# Reading a nanobody interface on a type III secretion chaperone

The target is a type III secretion system chaperone from Parachlamydiaceae, or possibly one domain of it: MLDSFVHQLARELEMEDLIISPEPNYFTIPFADDIQVDMTQFHQSYLLKGNIGACPKNNLDQYFLKLMEANLFGRGTRGTGIGLNKEENLLTLSLELDYNISYKNFRERLEDFISILDFWRKEALKHQ

The starting binder is a 120-residue nanobody: QLQLVESGGGLVQAGGSMRLSCAASGTIVLYLVGWHRQAPGKQRELVARIGAERTTYDDSVKGRFTISRDNTKNTVYLQMNSLKVEDTAVYYCAALPFFEAGPGSEPKYWGQGTQVTVSS

Predicted complex (target, then binder):
Amino acid sequence: MLDSFVHQLARELEMEDLIISPEPNYFTIPFADDIQVDMTQFHQSYLLKGNIGACPKNNLDQYFLKLMEANLFGRGTRGTGIGLNKEENLLTLSLELDYNISYKNFRERLEDFISILDFWRKEALKHQ
Amino acid sequence: QLQLVESGGGLVQAGGSMRLSCAASGTIVLYLVGWHRQAPGKQRELVARIGAERTTYDDSVKGRFTISRDNTKNTVYLQMNSLKVEDTAVYYCAALPFFEAGPGSEPKYWGQGTQVTVSS
Repeated sequence: MLDSFVHQLARELEMEDLIISPEPNYFTIPFADDIQVDMTQFHQSYLLKGNIGACPKNNLDQYFLKLMEANLFGRGTRGTGIGLNKEENLLTLSLELDYNISYKNFRERLEDFISILDFWRKEALKHQ
Repeated sequence: QLQLVESGGGLVQAGGSMRLSCAASGTIVLYLVGWHRQAPGKQRELVARIGAERTTYDDSVKGRFTISRDNTKNTVYLQMNSLKVEDTAVYYCAALPFFEAGPGSEPKYWGQGTQVTVSS
């Protein structure tokens, strides 16, 4: 259950007071200043989402090529997907995990997700 | 294999201020990063540490020192105000992976240190 994973993680990292849960099975966890991860359960999946940032306005051809290479060949995304919220011109990172995932693997995938999110946030800033 | 490089140390008069910087060779977003100091003849002690949304300060520096982080520059800062002669020490930047942290955990990566000397 996502709820048990999130609370176990928060206890181990001493951050239970930082979890935001406006409704059951929806959690937001801040890991750094402006980096937070939204987590929810939908059917038989856990969904992780984070904000990369505004879609760059400069050097779009170079940035777009990097995004295509990352999404199409799995390099730089490692099983995550990069998406665009067109209404807000906001790039997002998402990851779907099987709900049968062990807690240990959940922690490892989350750690990887945050690292990838940080990488793409910094890449987006280079092209602003 | 995170490398940490401290800068900003030197000589300052009591009551003065100084800012230390710790530049990391890579991302620090998944690390608890902090400053330790070692005065001559004493054990190295935690001064301040920053992680997620939480900071920790040794009681002797609380209210005088401020730790901050710039994740885009992979840099951690220690602003030291109202300096005292007792603050004289070598200051080390240190990092511990956030997901490896727990009671009694020791930092995994250390810088070379920067000398801070407070004269009366």

The site combines target helices, bearing Leu9, Leu13, Met15 and the stretch from Arg107 to Leu125, with a strand-and-loop segment from Pro30 to Ile35. All three of the nanobody's CDR loops reach it. Numbering is sequential along each chain and follows no antibody scheme.

No affinity measurement backs what follows, and the structures and outcomes are all predictions. Each variant edits the nanobody and is compared with the working design, meaning the best so far.

## The loops against the helices and strand

What happens with L30H+F99T? Binder Leu30 rests on target Glu111, Ile114 and Ser115, while binder Phe99 sits among target Leu9, Leu13, Phe31, Leu110, Glu111 and Ile114. The pair is expected to hurt badly, and no reliable binding pose emerges. Lost hydrophobic packing is a likely cause, though neither edit is tested alone.

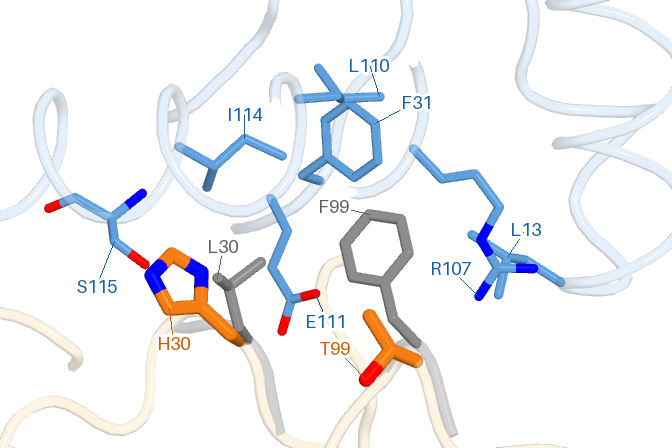
L30H+F99T laid onto the earlier pose, with old side chains gray, new ones orange and target residues, including Phe31 and Ile114, blue. Each close-up shows one of several predicted models, with close polar atoms joined by dashes; the discussion ignores those that don't recur across predictions.

How does A52I fare, given that binder Ala52 in CDR2 touches target Phe31? It is far inferior by the score. The nanobody cannot be placed with confidence, perhaps because branched isoleucine crowds a space suited to a methyl group.

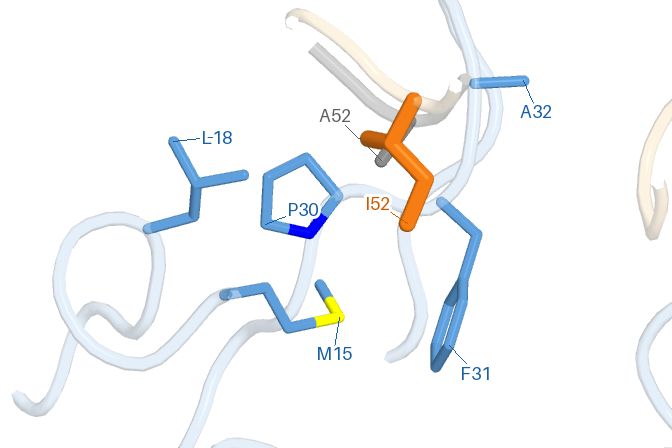
A52I beside target Met15, Leu18 and Phe31.

What about V29L+V33I in CDR1, where Val29 touches target Ile35 and Asp118, and Val33 makes no consistent target contact? These edits are expected to hurt greatly and leave the pose uncertain. Added bulk could disturb either the interface or the loop's own packing.

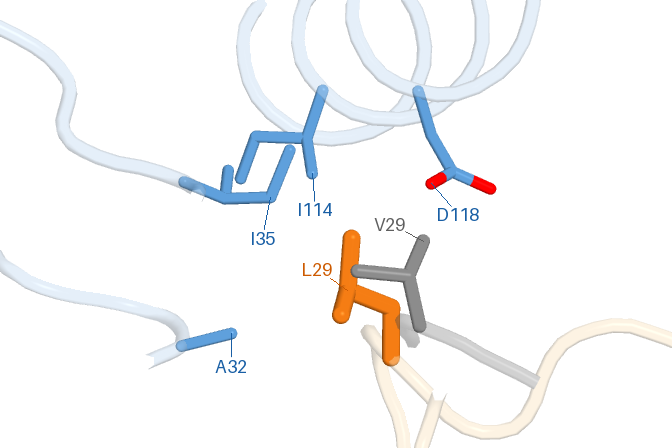
V29L near target Ala32, Ile35, Ile114 and Asp118.

Suppose A52D+F99Q replaces two binder residues that both touch target Phe31: what follows? The variant is far inferior by the score, with no dependable pose. A charge and an amide probably suit this oily surface poorly, but their effects cannot be separated.

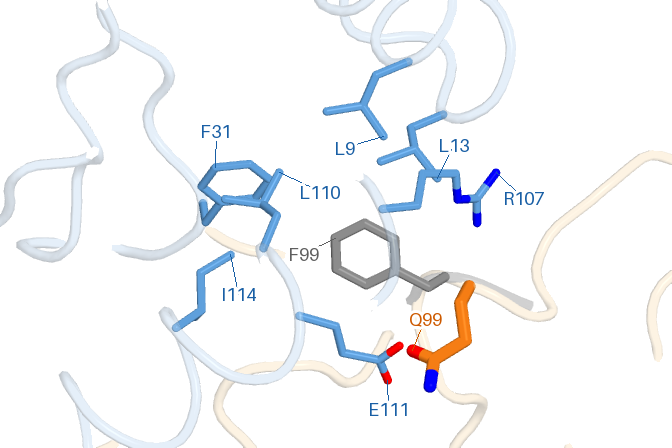
F99Q overlaid on the earlier pose, among target Leu13, Phe31 and Leu110.

## CDR3 around target Leu13

Binder Phe98 lies against target Leu13, Met15 and Phe31, so what does F98L do? It is expected to help, and the variant becomes the working design. Leu98 keeps target Leu13 and Phe31 but leaves Met15, while binder Val29 trades target Asp118 for Phe31 and Ala32. A smaller hydrophobic side chain may let the neighboring loops settle more comfortably.

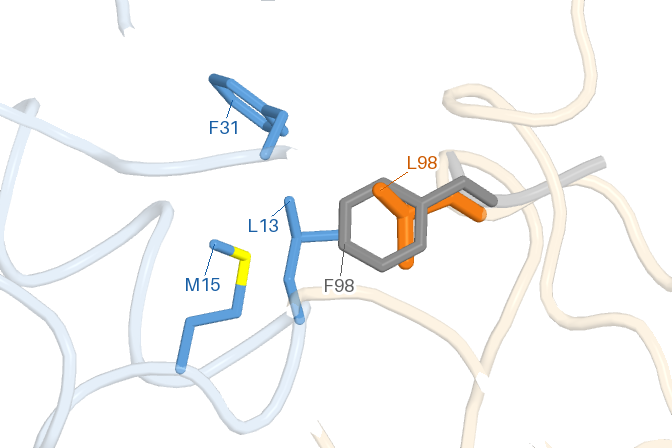
F98L against target Leu13, Met15 and Phe31.

What comes of A101L, where the binder's alanine only grazes target Glu12? The variant is superior by the score, so this edit joins F98L in the working design. Leu101 reaches target Leu13 and Glu14, although binder Phe99 loses touch with target Leu9. The longer side chain plausibly covers surface that alanine leaves exposed.

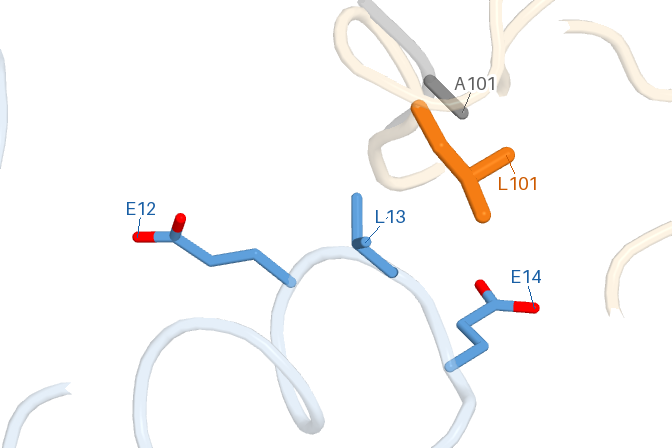
A101L beside target Glu12, Leu13 and Glu14.

## The strand edge and nearby acidic residues

Binder Ala52 now rests on target Met15; how does A52Y compare? It is expected to hurt. Tyr52 spreads across target Pro30, Phe31, Ala32 and Asp33, but binder Glu53 loses its packing on Pro30 and Ala32, as does binder Thr27 on target Asp118. The ring seems to win its contacts at the expense of others.

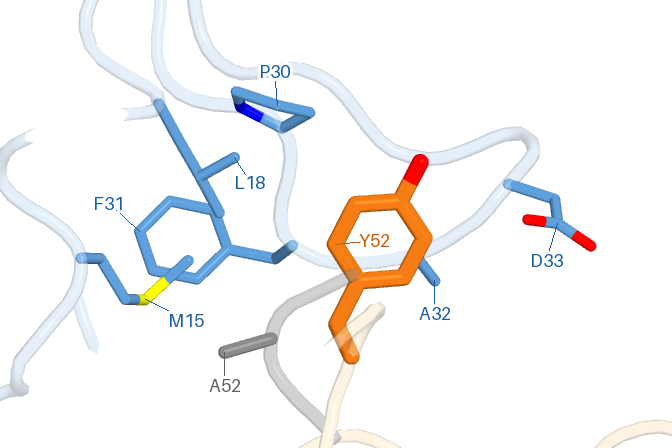
A52Y alongside target Pro30, Phe31, Ala32 and Asp33.

Binder Thr27 hydrogen-bonds to target Asp118, while binder Glu53 touches target Pro30 and Ala32 and bonds to the backbone of the like-charged Asp33. What does T27R+E53R bring? The variant is about level by the score and is not kept. Arg27 forms a salt bridge with target Asp118, bonds to Ser115 and touches Phe119, whereas Arg53 retains only target Pro30. Binder Phe99 also loses target Phe31 and Leu110, so gains and losses may cancel.

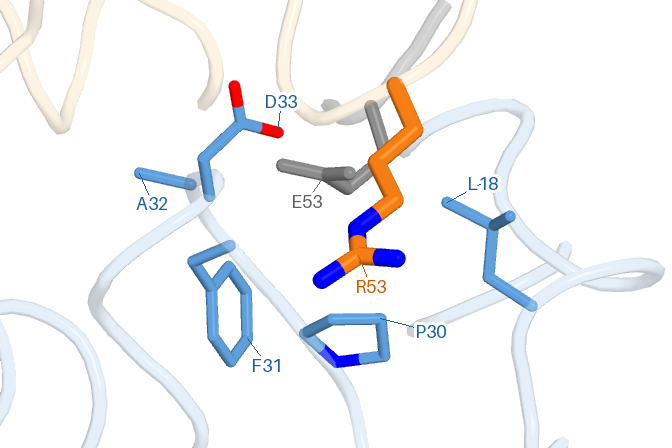
E53R near target Pro30, Ala32 and Asp33.

And A52I on this working design, with the alanine against target Met15? It is inferior by the score, though less severely than before. Ile52 touches target Met15, Leu18 and Phe31, yet binder Glu53 loses target Ala32 and its bond to the Asp33 backbone. As with tyrosine, extra bulk appears to displace the next residue.

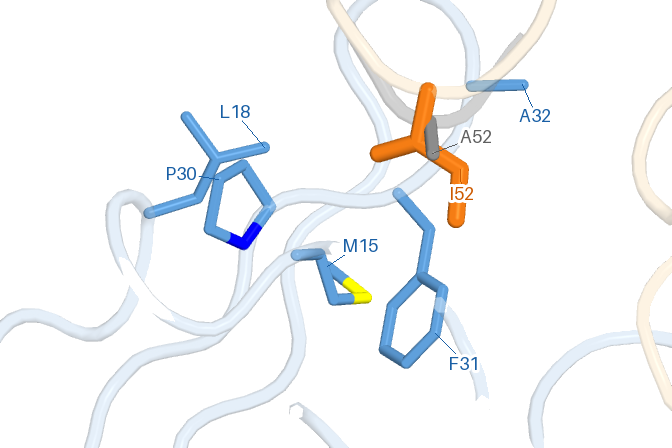
A52I among target Met15, Leu18, Phe31 and Ala32.

## The pocket between target Leu13, Phe31 and Ile114

What does A52V+F99Y do, changing the binder alanine beside target Met15 and the phenylalanine in this pocket? It is expected to hurt severely, and no trustworthy pose results. Both edits add bulk, and either could be responsible.

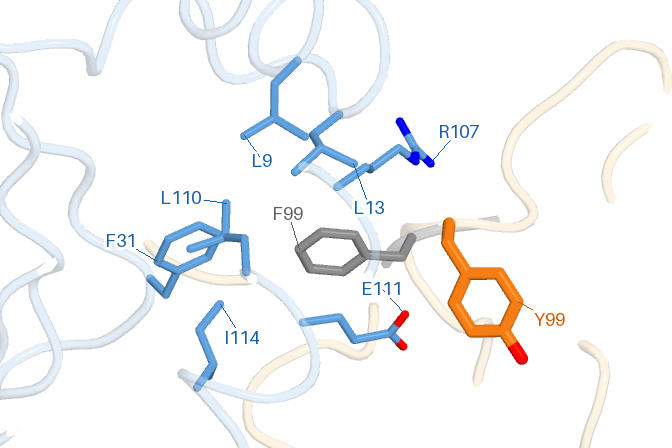
F99Y superposed on the earlier pose, with target Leu13, Phe31 and Ile114.

Binder Arg54 hydrogen-bonds to the backbone of target Glu14. How does R54I+F99Q fare, replacing it along with the pocket's phenylalanine? The variant is far inferior by the score, and its placement is unresolved. Isoleucine has no side-chain hydrogen-bond donor and glutamine has no ring, so both may contribute.

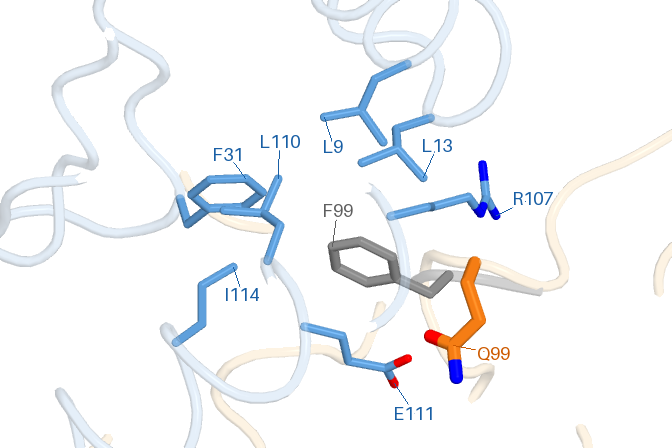
F99Q set onto the earlier pose, near target Phe31, Arg107 and Leu110.

What about F99W alone, where binder Phe99 fills the pocket and its backbone bonds to target Arg107? This edit is expected to hurt greatly, yielding no convincing pose. Tryptophan is also aromatic, but its double ring is probably too large.

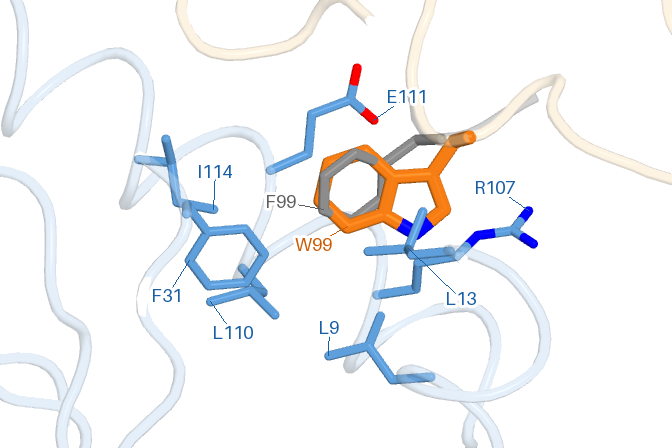
F99W amid target Leu13, Phe31, Arg107 and Ile114.

And F99Y alone, which adds a hydroxyl to the ring lying against target Leu13, Phe31 and Leu110? It is far inferior by the score, again without a reliable pose. The hydroxyl may find neither room nor a hydrogen-bond partner. Together with tryptophan, this suggests a pocket selective for both size and nonpolar character.

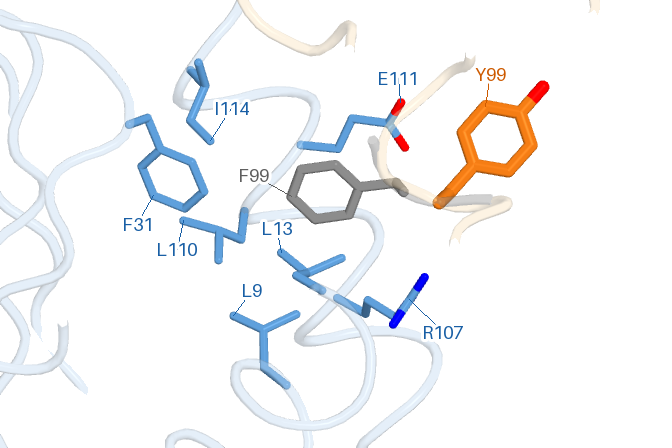
F99Y laid over the earlier pose, beside target Leu13, Phe31 and Leu110.

## The flanks of the pocket

Binder Leu30 leans on target Glu111 and Ile114, so what does L30K do? It is expected to hurt badly. Lys30 keeps both contacts and adds a salt bridge to target Glu111 and a hydrogen bond to Ser115, while binder Thr27 and Phe99 lose some packing. These contacts do not explain so large a drop, though partly burying a charge may cost more than the new bonds repay.

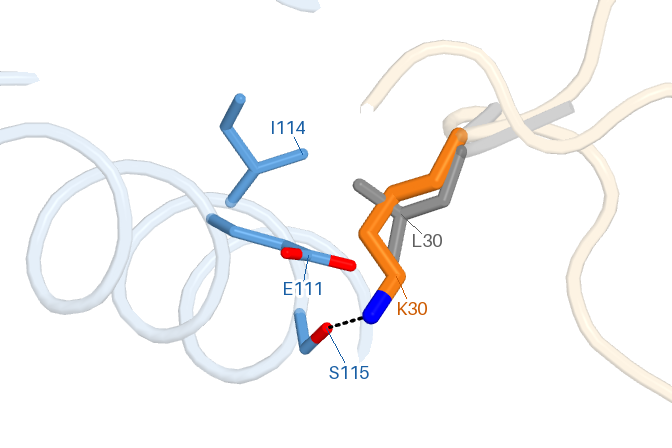
L30K facing target Glu111, Ile114 and Ser115.

How does L98W compare with the binder leucine that touches target Leu13 and Phe31? It is far inferior by the score. Trp98 keeps both, adds target Met15 and bonds to the Leu13 backbone, but binder Phe99 loses target Phe31. Since leucine also outranks phenylalanine here, a large ring may interfere with the packing around it.

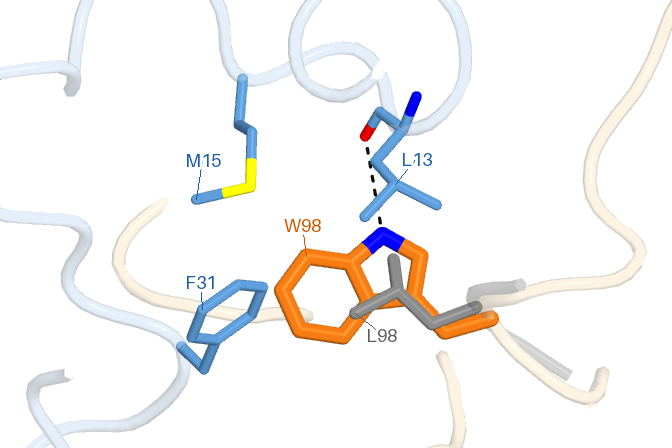
L98W next to target Leu13, Met15 and Phe31.

What follows from V29M+F99Q, with binder Val29 on target Phe31, Ala32 and Ile35, and binder Phe99 in its pocket? The pair is expected to hurt greatly and gives no credible pose. Every variant containing F99Q fares similarly, so this says little about methionine itself.

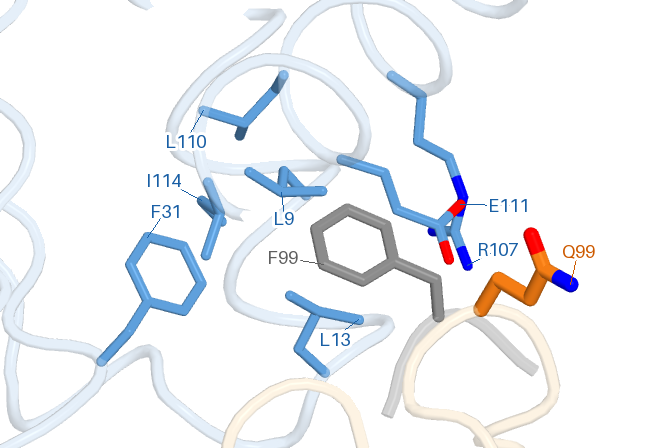
F99Q mapped onto the earlier pose, among target Leu9, Phe31 and Ile114.

## CDR2 between helix and strand

Binder Gly51 has no lasting target contact, and binder Glu53 lies on target Pro30 and Ala32, close to Asp33. What does G51Q+E53V do? The variant is superior by the score and becomes the working design. Gln51 hydrogen-bonds to the backbone of target Leu13, and Val53 nestles against target Leu18, Pro30, Ala32 and Asp33. Binder Ala52, Asn71 and Leu98 gain target Phe31, Ile35 and Met15, respectively. The new bond, the added packing and relief of charge repulsion may all contribute, and neither edit can be credited alone.

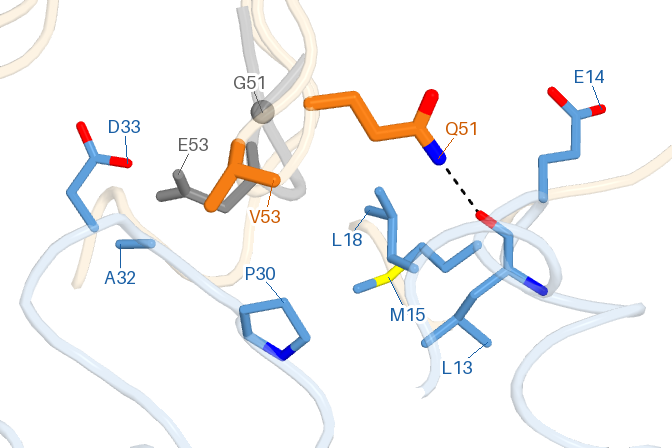
G51Q+E53V with target Leu13, Leu18, Pro30, Ala32 and Asp33.

## What this target asks of a binder

The best design overall carries G51Q+E53V+F98L+A101L and is far superior to the start by the score, with a confidently predicted interface: QLQLVESGGGLVQAGGSMRLSCAASGTIVLYLVGWHRQAPGKQRELVARIQAVRTTYDDSVKGRFTISRDNTKNTVYLQMNSLKVEDTAVYYCAALPLFELGPGSEPKYWGQGTQVTVSS

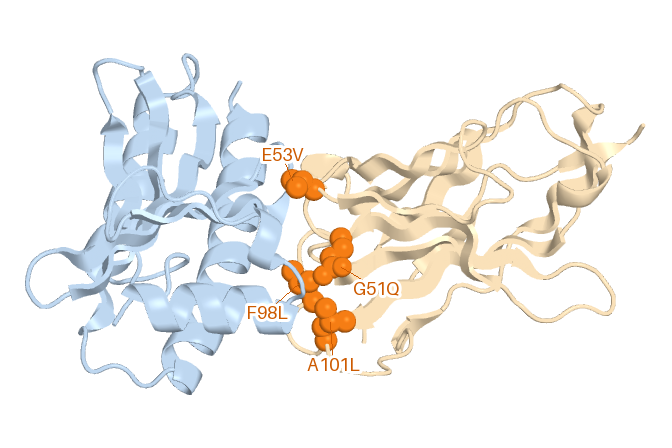
The whole final complex, with the target pale blue, the binder pale orange and side chains that differ from the start as orange spheres.

The predictions favor a hydrophobic center built on binder Phe99, which sits among target Leu9, Leu13, Phe31, Leu110 and Ile114. Every variant replacing it ranks far lower, even with another aromatic residue. Beside it, leucines at binder positions 98 and 101 cover target Leu13.

In CDR1, the favored design keeps Val29 on target Phe31 and Ile35, uncharged Leu30 against target Ile114, and Thr27 bonded to target Asp118. In CDR2, it combines a small Ala52 with polar Gln51 and nonpolar Val53, while Arg54 forms a salt bridge with target Asp17. The binder's framework adds hydrogen bonds through Arg69, Asn71 and Asn74.

The predictions argue against enlarging binder position 52, placing a large ring at 98, putting lysine at 30, or enlarging 29 and 33 together. Extra contacts at an edited residue are a poor guide by themselves, because several variants gain them while losing packing elsewhere, and rank lower.